User: The target is a reverse transcriptase zinc-binding domain-containing protein from Nicotiana. Its binding site sets a mixed problem: exposed aromatic and greasy side chains need water-shedding partners, while positively charged arginines and lysines around them call for negative charge or hydrogen bonds. A small helical binder must serve both at once. Here are the sequences.

Target: MDTPKHDSWLVRKIFEARKWLVAGIQELKTYVTQGKYNISKVYTSIQPQFPKVLWKALFITQGILPRHQFALWMAIHQRLATVDRLTKWGILVPKSCVLCTTDEEETHDHLFFECPYSKFIWQNLLSLFVTDRQIGRWQEEVEWLSTKIRSRNIQWKILGSAFAAAVYHIWTERNLRRFQNTRKENRDRVREIVLNCTLWEKDTVNGGQY

Starting binder: MKVEELFEEMVELISKEGPSEEEFDKQISKILKSIIESDDEEEIEDLEDLAEQLVLIYNLIFE

Structure prediction before any mutation:
Amino acid sequence: MDTPKHDSWLVRKIFEARKWLVAGIQELKTYVTQGKYNISKVYTSIQPQFPKVLWKALFITQGILPRHQFALWMAIHQRLATVDRLTKWGILVPKSCVLCTTDEEETHDHLFFECPYSKFIWQNLLSLFVTDRQIGRWQEEVEWLSTKIRSRNIQWKILGSAFAAAVYHIWTERNLRRFQNTRKENRDRVREIVLNCTLWEKDTVNGGQY
Amino acid sequence: MKVEELFEEMVELISKEGPSEEEFDKQISKILKSIIESDDEEEIEDLEDLAEQLVLIYNLIFE
Repeated sequence: MDTPKHDSWLVRKIFEARKWLVAGIQELKTYVTQGKYNISKVYTSIQPQFPKVLWKALFITQGILPRHQFALWMAIHQRLATVDRLTKWGILVPKSCVLCTTDEEETHDHLFFECPYSKFIWQNLLSLFVTDRQIGRWQEEVEWLSTKIRSRNIQWKILGSAFAAAVYHIWTERNLRRFQNTRKENRDRVREIVLNCTLWEKDTVNGGQY
Repeated sequence: MKVEELFEEMVELISKEGPSEEEFDKQISKILKSIIESDDEEEIEDLEDLAEQLVLIYNLIFE
């Protein structure tokens, strides 16, 4: 069904935009999953290098919003439809990252966290909890944080929630810029994440008290 | 739950007047549970597509 029968023009507008996006994603999924010989699957073996036990703690931390949790799931499995993946499947889209002005190609590693936009977000969140830590590559950040969140210290669990939120907000901003021509500053996204973490801490420490 | 049932629930959610952020998050959580419990790659991909659509619609309404 291309357009719902409902009288809501907002719902119709969502389905029209969705049709374009779904078609692109479906083509990519077909290429990735059809063949036993898919070369991109060989290069995405980084995911098998993370034992499920290691990153699972990040994923199941209590208090993570479901949409943040889904974004984290997709990022950990490197299934986000970044432009480098779309290009491999013959889908022609502008290659440059829409979050920064450096003319860098949009890849998973660029988005998380080589891009100045995304680096600002994760660095500012990280610096609230840890001094003197430099942001490494995606794999290093996942591995490091997964180890820390197994601690009983609630501050690490809050940072884990902030990490999932950062992944969600970065991918959301990328999509908003490409498909809806709207944008937020990275500092505004940091502020939203921090506010959510503050509410999370109050709920956890005080058993739901504000 | 099957992909078709989750898709029908999604359509029902987005067709009503004034869906809440909590209703979107509950639906995403249902889909994510089905993804985690599945070992059928084709089913997982369909469920991931469905959840991604729901997040995009959430962003259109609330962002």

How does the template meet the target, and where do the verdicts come from?

Advisor: Both the structures and the effect of each change on binding are computed, not measured. In the starting model, helices 2 and 3 of the binder do most of the work. Binder L32 and I36 lie against the target's F59 and W73, I28 covers P66 and R67, and E48 pairs with R79. Near the C-terminus, N59 hydrogen-bonds to Y168 and E63 pairs with K184 and R189.

User: Take the D46S, E63Q mutant first. D46 is on helix 3 and E63 is in the C-terminal loop. What happens?

Advisor: The modelled interaction gets weaker, so the template stays. D46 loses its salt bridge with the target's K29, and S46 finds no lasting partner. Q63 keeps only faint contact with T172, L176 and K184. Both substitutions remove a negative charge near target lysines or arginines, a likely handicap, but the pair can't be split and the pose also moves.

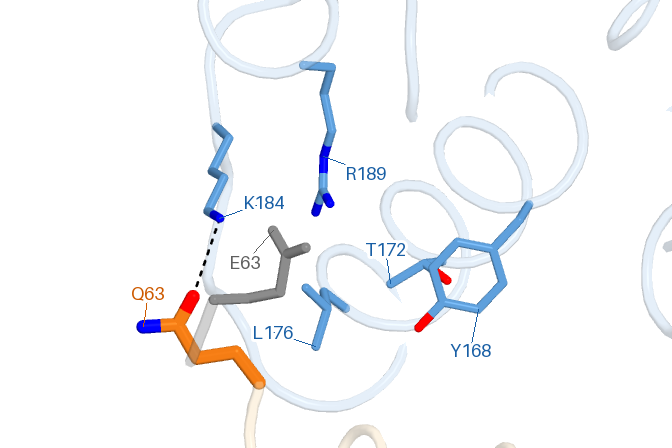
Close-up of E63Q, with the old side chain in gray, the new one in orange and target residues Y168, T172, L176, K184 and R189 in blue. In every panel, a dashed line is a polar contact in that particular model; the description keeps to bonds found in a majority of the models.

User: Next is D46W with N59W, both on helix 3.

Advisor: Predicted affinity is far lower, and the template is unchanged. D46 had paired with the target's K29 and N59 had hydrogen-bonded to Y168. With two tryptophans, the model finds no placement it trusts. Bulk in place of small polar groups may be the trouble, though either substitution could be responsible.

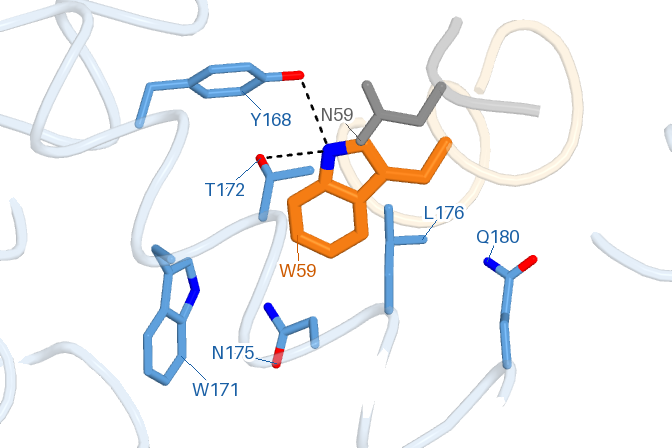
Close-up of N59W, with target residues Y168, W171, T172, N175, L176 and Q180.

User: And the E52D, L56F mutant, again on helix 3?

Advisor: This one is predicted to weaken binding, so neither substitution is kept. D52 still touches the target's F70, as E52 did. F56 leaves N175 for R18 and F179, the pose shifts, and binder L60 loses I14, while V55 gains F70. The larger ring at 56 may disturb the packing, but the two effects aren't separated.

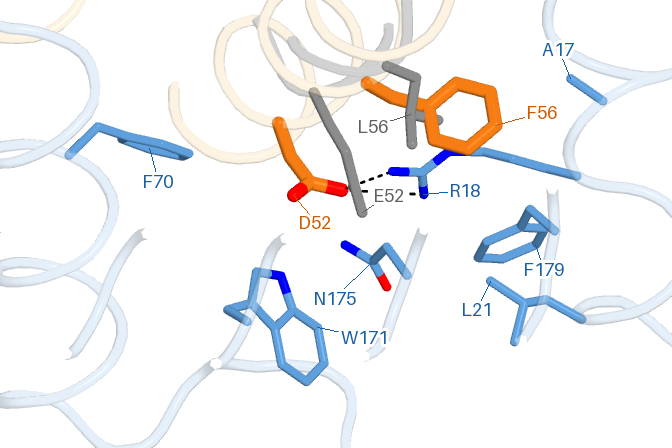
Close-up of E52D and L56F, with target residues A17, R18, L21, F70, W171, N175 and F179.

User: What about A51L with Y58D? A51 sits against the target's F70, and Y58 packs on R67 and hydrogen-bonds to it.

Advisor: The pair is predicted to destabilize the complex severely, and the template holds. No reliable pose emerges, so there are no new contacts to read. L51 is bulkier beside F70, and D58 gives up an aromatic ring; either could contribute.

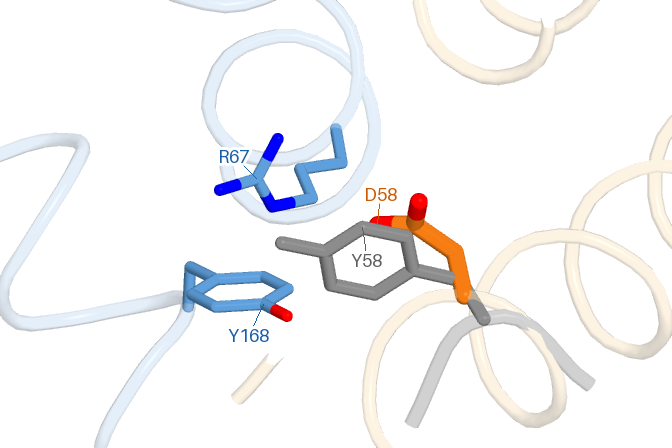
Close-up of Y58D, laid onto the earlier design's pose, with target residues R67 and Y168.

User: N59Y now comes alone, at the helix 3 position that hydrogen-bonds to Y168.

Advisor: The modelled interaction gets much weaker, and N59 stays. Y59 leaves the complex without a dependable pose. Because this is a single substitution, the loss belongs to it: a large aromatic ring probably doesn't fit where the smaller amide did.

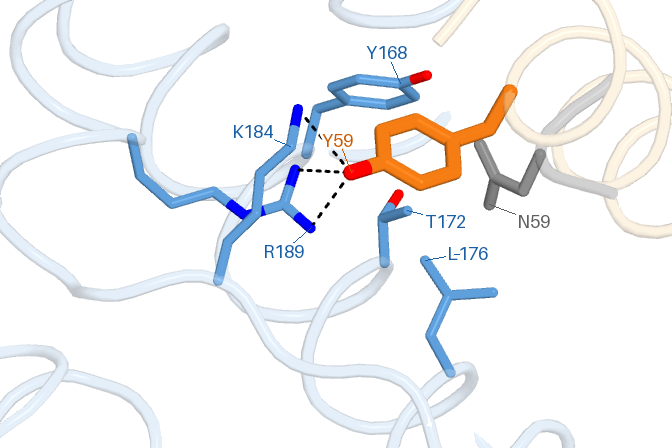
Close-up of N59Y, with target residues Y168, T172, L176, K184 and R189.

User: Consider I28Q and I44D. I28, on helix 2, covers the target's P66 and R67; I44, on helix 3, only grazes R79.

Advisor: Predicted affinity drops sharply, and both isoleucines remain. The pose can no longer be trusted. Each substitution swaps a greasy side chain for a polar or charged one, and I28 had more contact to lose, but the pair doesn't show which matters more.

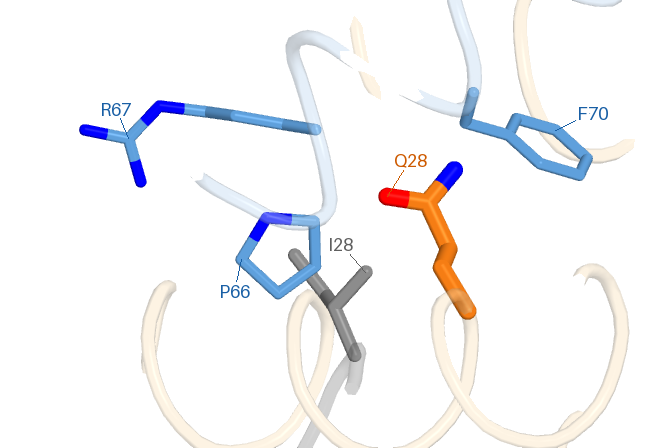
Close-up of I28Q, with target residues P66, R67 and F70.

User: At position 52 on helix 3, E52 lies against the target's F70. What does E52M do?

Advisor: It is predicted to strengthen binding, so E52M is carried into the template. M52 still packs on F70, even though L60 elsewhere loses I14. A plausible reason is that an uncharged, greasy side chain suits an aromatic neighbor better than a carboxylate does.

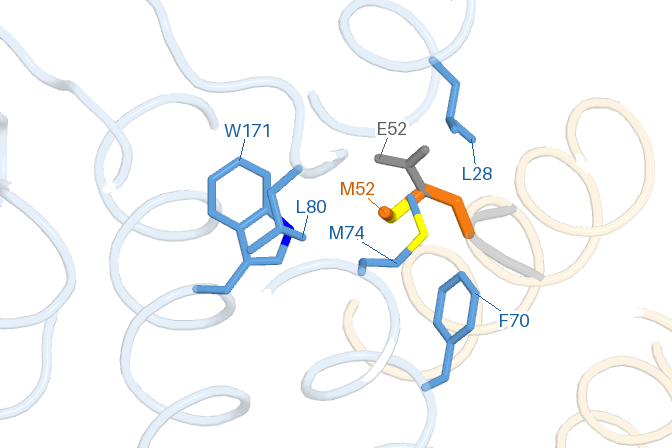
Close-up of E52M, with the old binder laid onto the new pose and target residues L28, F70, M74, L80 and W171.

User: On that template, try E63D, which keeps the charge but shortens the side chain.

Advisor: Predicted affinity is lower, and E63 stays. D63 retains the salt bridges with the target's K184 and R189, but trades packing on T172 for L176. Elsewhere, D25 loses its hydrogen bond to the backbone of R67, while D46 regains a salt bridge with K29. The shorter reach may fit less well; charge alone evidently isn't enough.

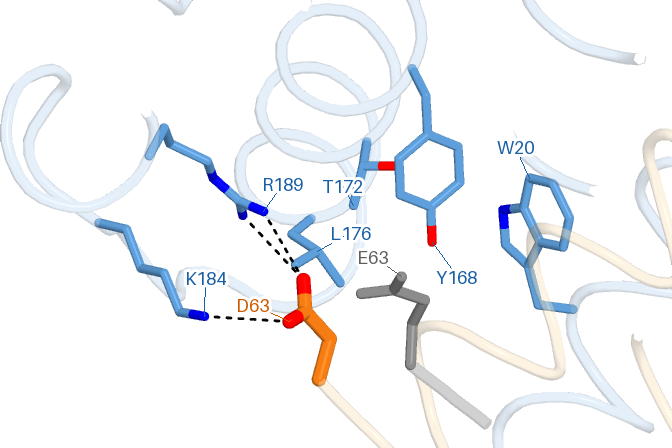
Close-up of E63D, with target residues W20, Y168, T172, L176, K184 and R189.

User: How does the I28W, E48W mutant fare? I28 covers P66 and R67, while E48 hydrogen-bonds to W73, packs on M74 and pairs with R79.

Advisor: It is predicted to weaken binding greatly, and the template is kept. The model can't settle on a pose. Replacing E48 removes the negative charge facing R79, and W28 adds considerable bulk. Both are reasonable suspects, with no way to divide the blame here.

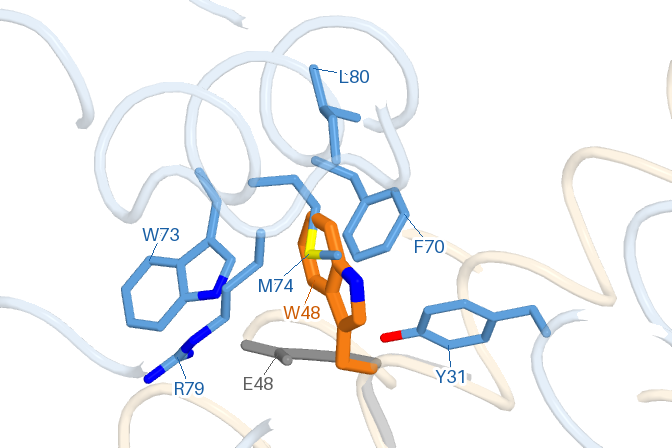
Close-up of E48W, laid onto the earlier design's pose, with target residues Y31, F70, W73, M74, R79 and L80.

User: Now S29G on helix 2, where S29 packs on the target's P66, together with N59Q on helix 3.

Advisor: The modelled interaction gets stronger, and both substitutions join the template. G29 has little contact left with P66. Q59 exchanges the hydrogen bond to Y168 for ones to T172 and N175 and packs on T172, while E63 now hydrogen-bonds to Y168. There are costs: E21 loses its salt bridge with R67, and L32 and I36 lose F59. The longer amide may explain the gain, but S29G came with it.

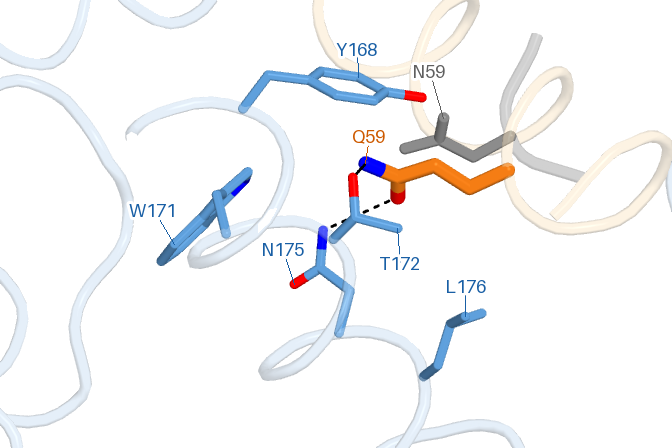
Close-up of N59Q, with target residues Y168, W171, T172, N175 and L176.

User: K26 on helix 2 has no lasting target contact. What does the K26E mutant do?

Advisor: Predicted binding is essentially unchanged, so the template stays as it is. E26 finds no steady partner either. The pose shifts somewhat, but reversing a charge that faces no target residue would be expected to matter little.

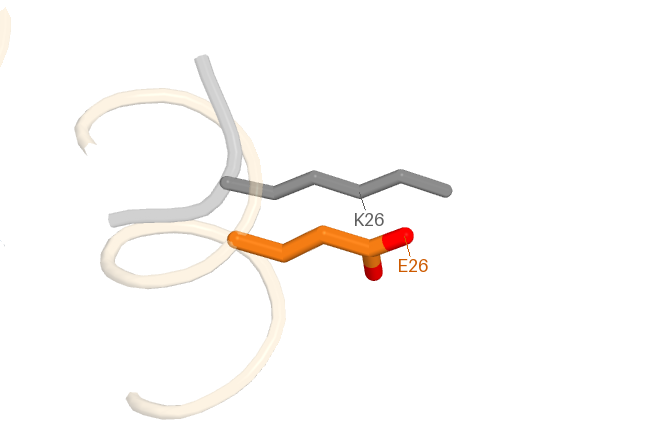
Close-up of K26E, with no target residue near enough to be drawn.

User: Then Y58D with I61E. Y58 bonds to and packs on R67; I61 packs on the target's L10, K13 and I14.

Advisor: The pair is predicted to destabilize the complex strongly, and it is dropped. No credible pose results. E61 puts charge beside the greasy L10 and I14, which probably hurts, although K13 is also near and D58 again removes the ring. The two causes remain tangled.

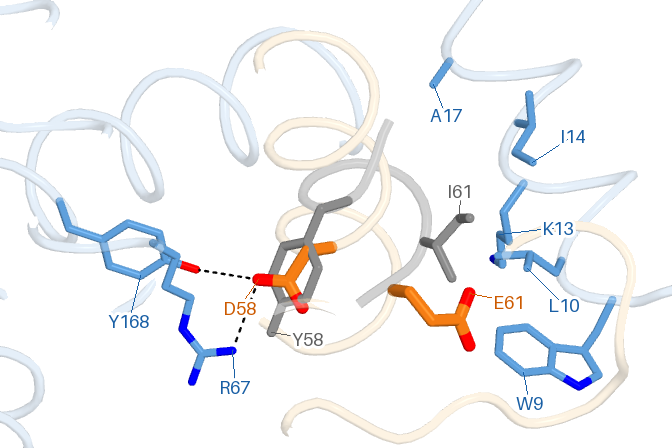
Close-up of I61E and Y58D, with target residues W9, L10, K13, I14, A17, R67 and Y168.

User: I28E tests position 28 by itself. Does a negative charge near R67 help?

Advisor: No, predicted affinity falls steeply, and I28 remains. The expected pose is lost. I28 had packed on both P66 and R67, and the likeliest explanation is that a charged side chain can't replace that greasy contact, despite the nearby arginine.

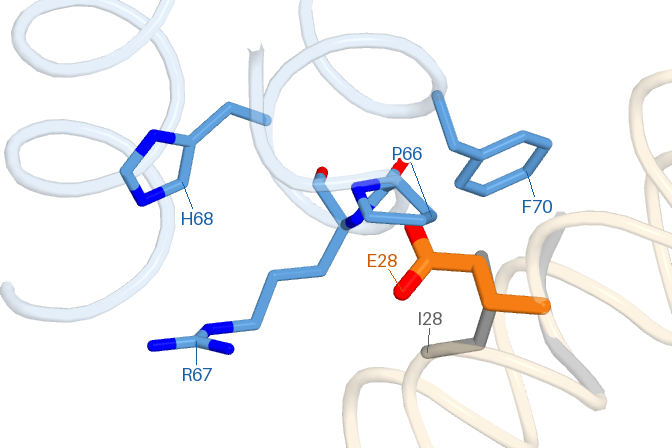
Close-up of I28E, laid onto the earlier design's pose, with target residues P66, R67, H68 and F70.

User: And A51I, at the small residue against the target's F70?

Advisor: Binding is predicted to be much weaker, so A51 is retained. Again there is no pose to rely on. With nothing else altered, the extra bulk of I51 is the natural suspect: it is just as greasy, but probably too large for the space beside F70.

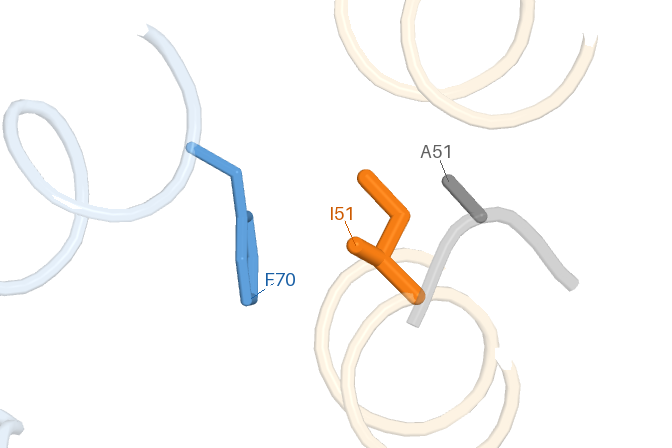
Close-up of A51I, with target residue F70.

User: E48Q is nearly the same size as E48 but uncharged. Is that enough?

Advisor: The modelled interaction gets far weaker, and E48 is kept. Q48 holds a hydrogen bond to R79 and packs on F70, M74 and R79, but the salt bridge with R79 and the hydrogen bond to W73 are gone. I36 also loses W73, and Q59 loses its bond to N175. The missing charge is the most direct explanation.

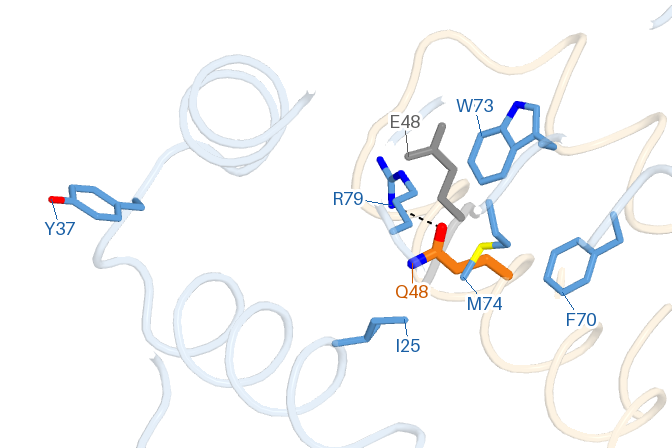
Close-up of E48Q, with target residues I25, Y37, F70, W73, M74 and R79.

User: Next, I36F with Y58F. I36 on helix 2 packs on W73, and Y58 on helix 3 packs on and hydrogen-bonds to R67.

Advisor: This mutant is predicted to strengthen binding, and both substitutions enter the template. F36 reaches F59 as well as W73. F58 still packs on R67 but gives up the hydrogen bond. L32 loses W73 and I35 loses F70. An added aromatic surface at 36 could explain the gain, though the share of each substitution is unknown.

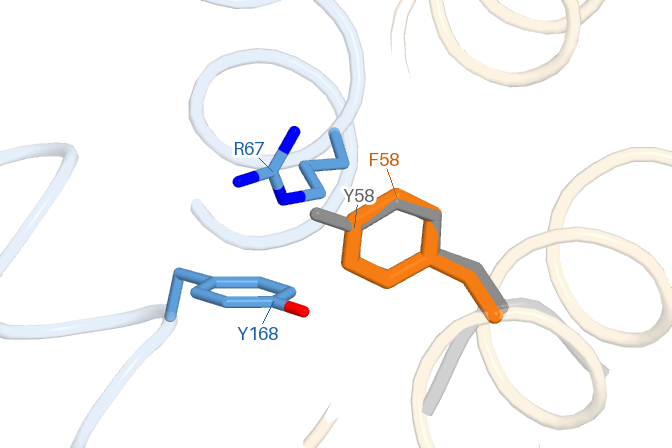
Close-up of Y58F, with the old binder laid onto the new pose and target residues R67 and Y168.

User: D49 on helix 3 has no steady target contact. What follows from D49N?

Advisor: Predicted affinity stays about level, and D49 is left in place. N49 only brushes the target's I25. Removing a charge with no partner would plausibly change little.

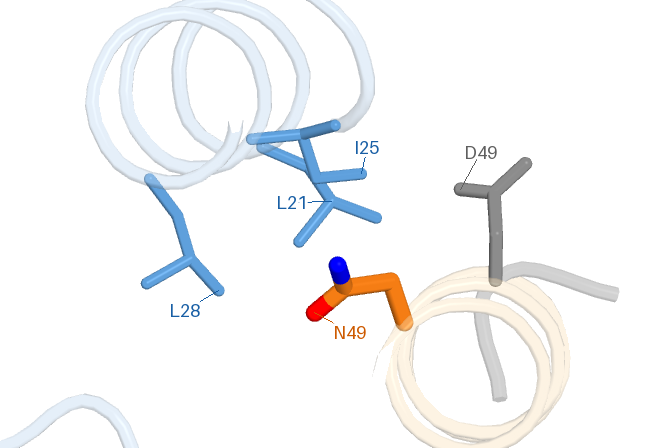
Close-up of D49N, with target residues L21, I25 and L28.

User: Finally, F36K puts a positive charge where F36 now packs on F59 and W73.

Advisor: It is predicted to destabilize the complex badly, and F36 stays. K36 has only weak contact with F59 and Q69, and its packing on W73 disappears. The pose shifts, and E45 picks up I39. A charged chain is probably a poor match for this aromatic pair.

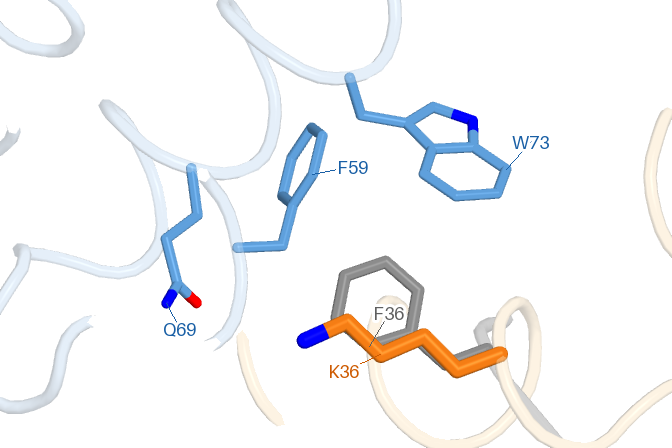
Close-up of F36K, with target residues F59, Q69 and W73.

User: Which design comes out on top, and how does it compare with the start?

Advisor: The last template does, carrying S29G, I36F, E52M, Y58F and N59Q. Its predicted affinity is far higher than the starting design's, and its modelled interface is confident. Whether it really binds is unknown.

Final binder: MKVEELFEEMVELISKEGPSEEEFDKQIGKILKSIFESDDEEEIEDLEDLAMQLVLIFQLIFE

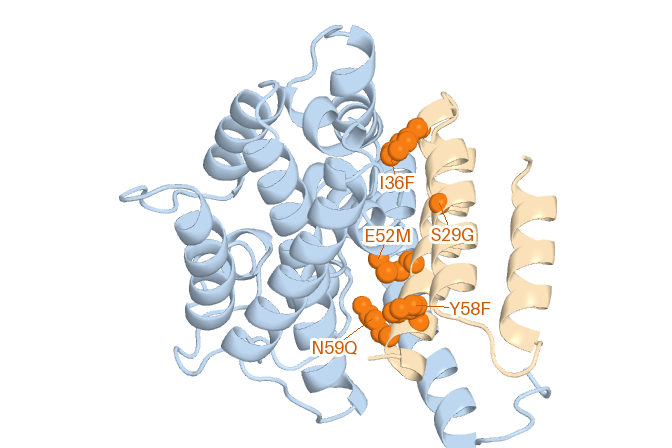
The whole final complex, with the target in pale blue, the binder in pale orange and the side chains that differ from the start as orange spheres.

User: So what does this target want from a binder?

Advisor: The predictions favor a greasy core with well-placed charge at its edges. On helix 2, position 28 needs a greasy side chain of isoleucine's kind over P66 and R67: glutamate alone fails there, and glutamine and tryptophan fail in pairs. Position 36 wants a greasy group, perhaps aromatic, against F59 and W73, and not lysine.

On helix 3, position 51 should stay small beside F70, while methionine suits 52. Position 48 needs glutamate's negative charge for R79; even glutamine costs a great deal. Position 59 favors a compact or flexible amide, with glutamine promising but tested alongside S29G, and tyrosine clearly disfavored. Phenylalanine is tolerated at 58 alongside I36F, whereas aspartate there appears only in failing pairs.

At 63, glutamate is favored for both charge and length, since aspartate alone weakens predicted binding. Positions 26 and 49, which lack steady contacts, offer little to gain from the charge changes tried. Above all, avoid placing polar groups over the greasy patch, crowding tight spots, or removing a charge that already has a partner.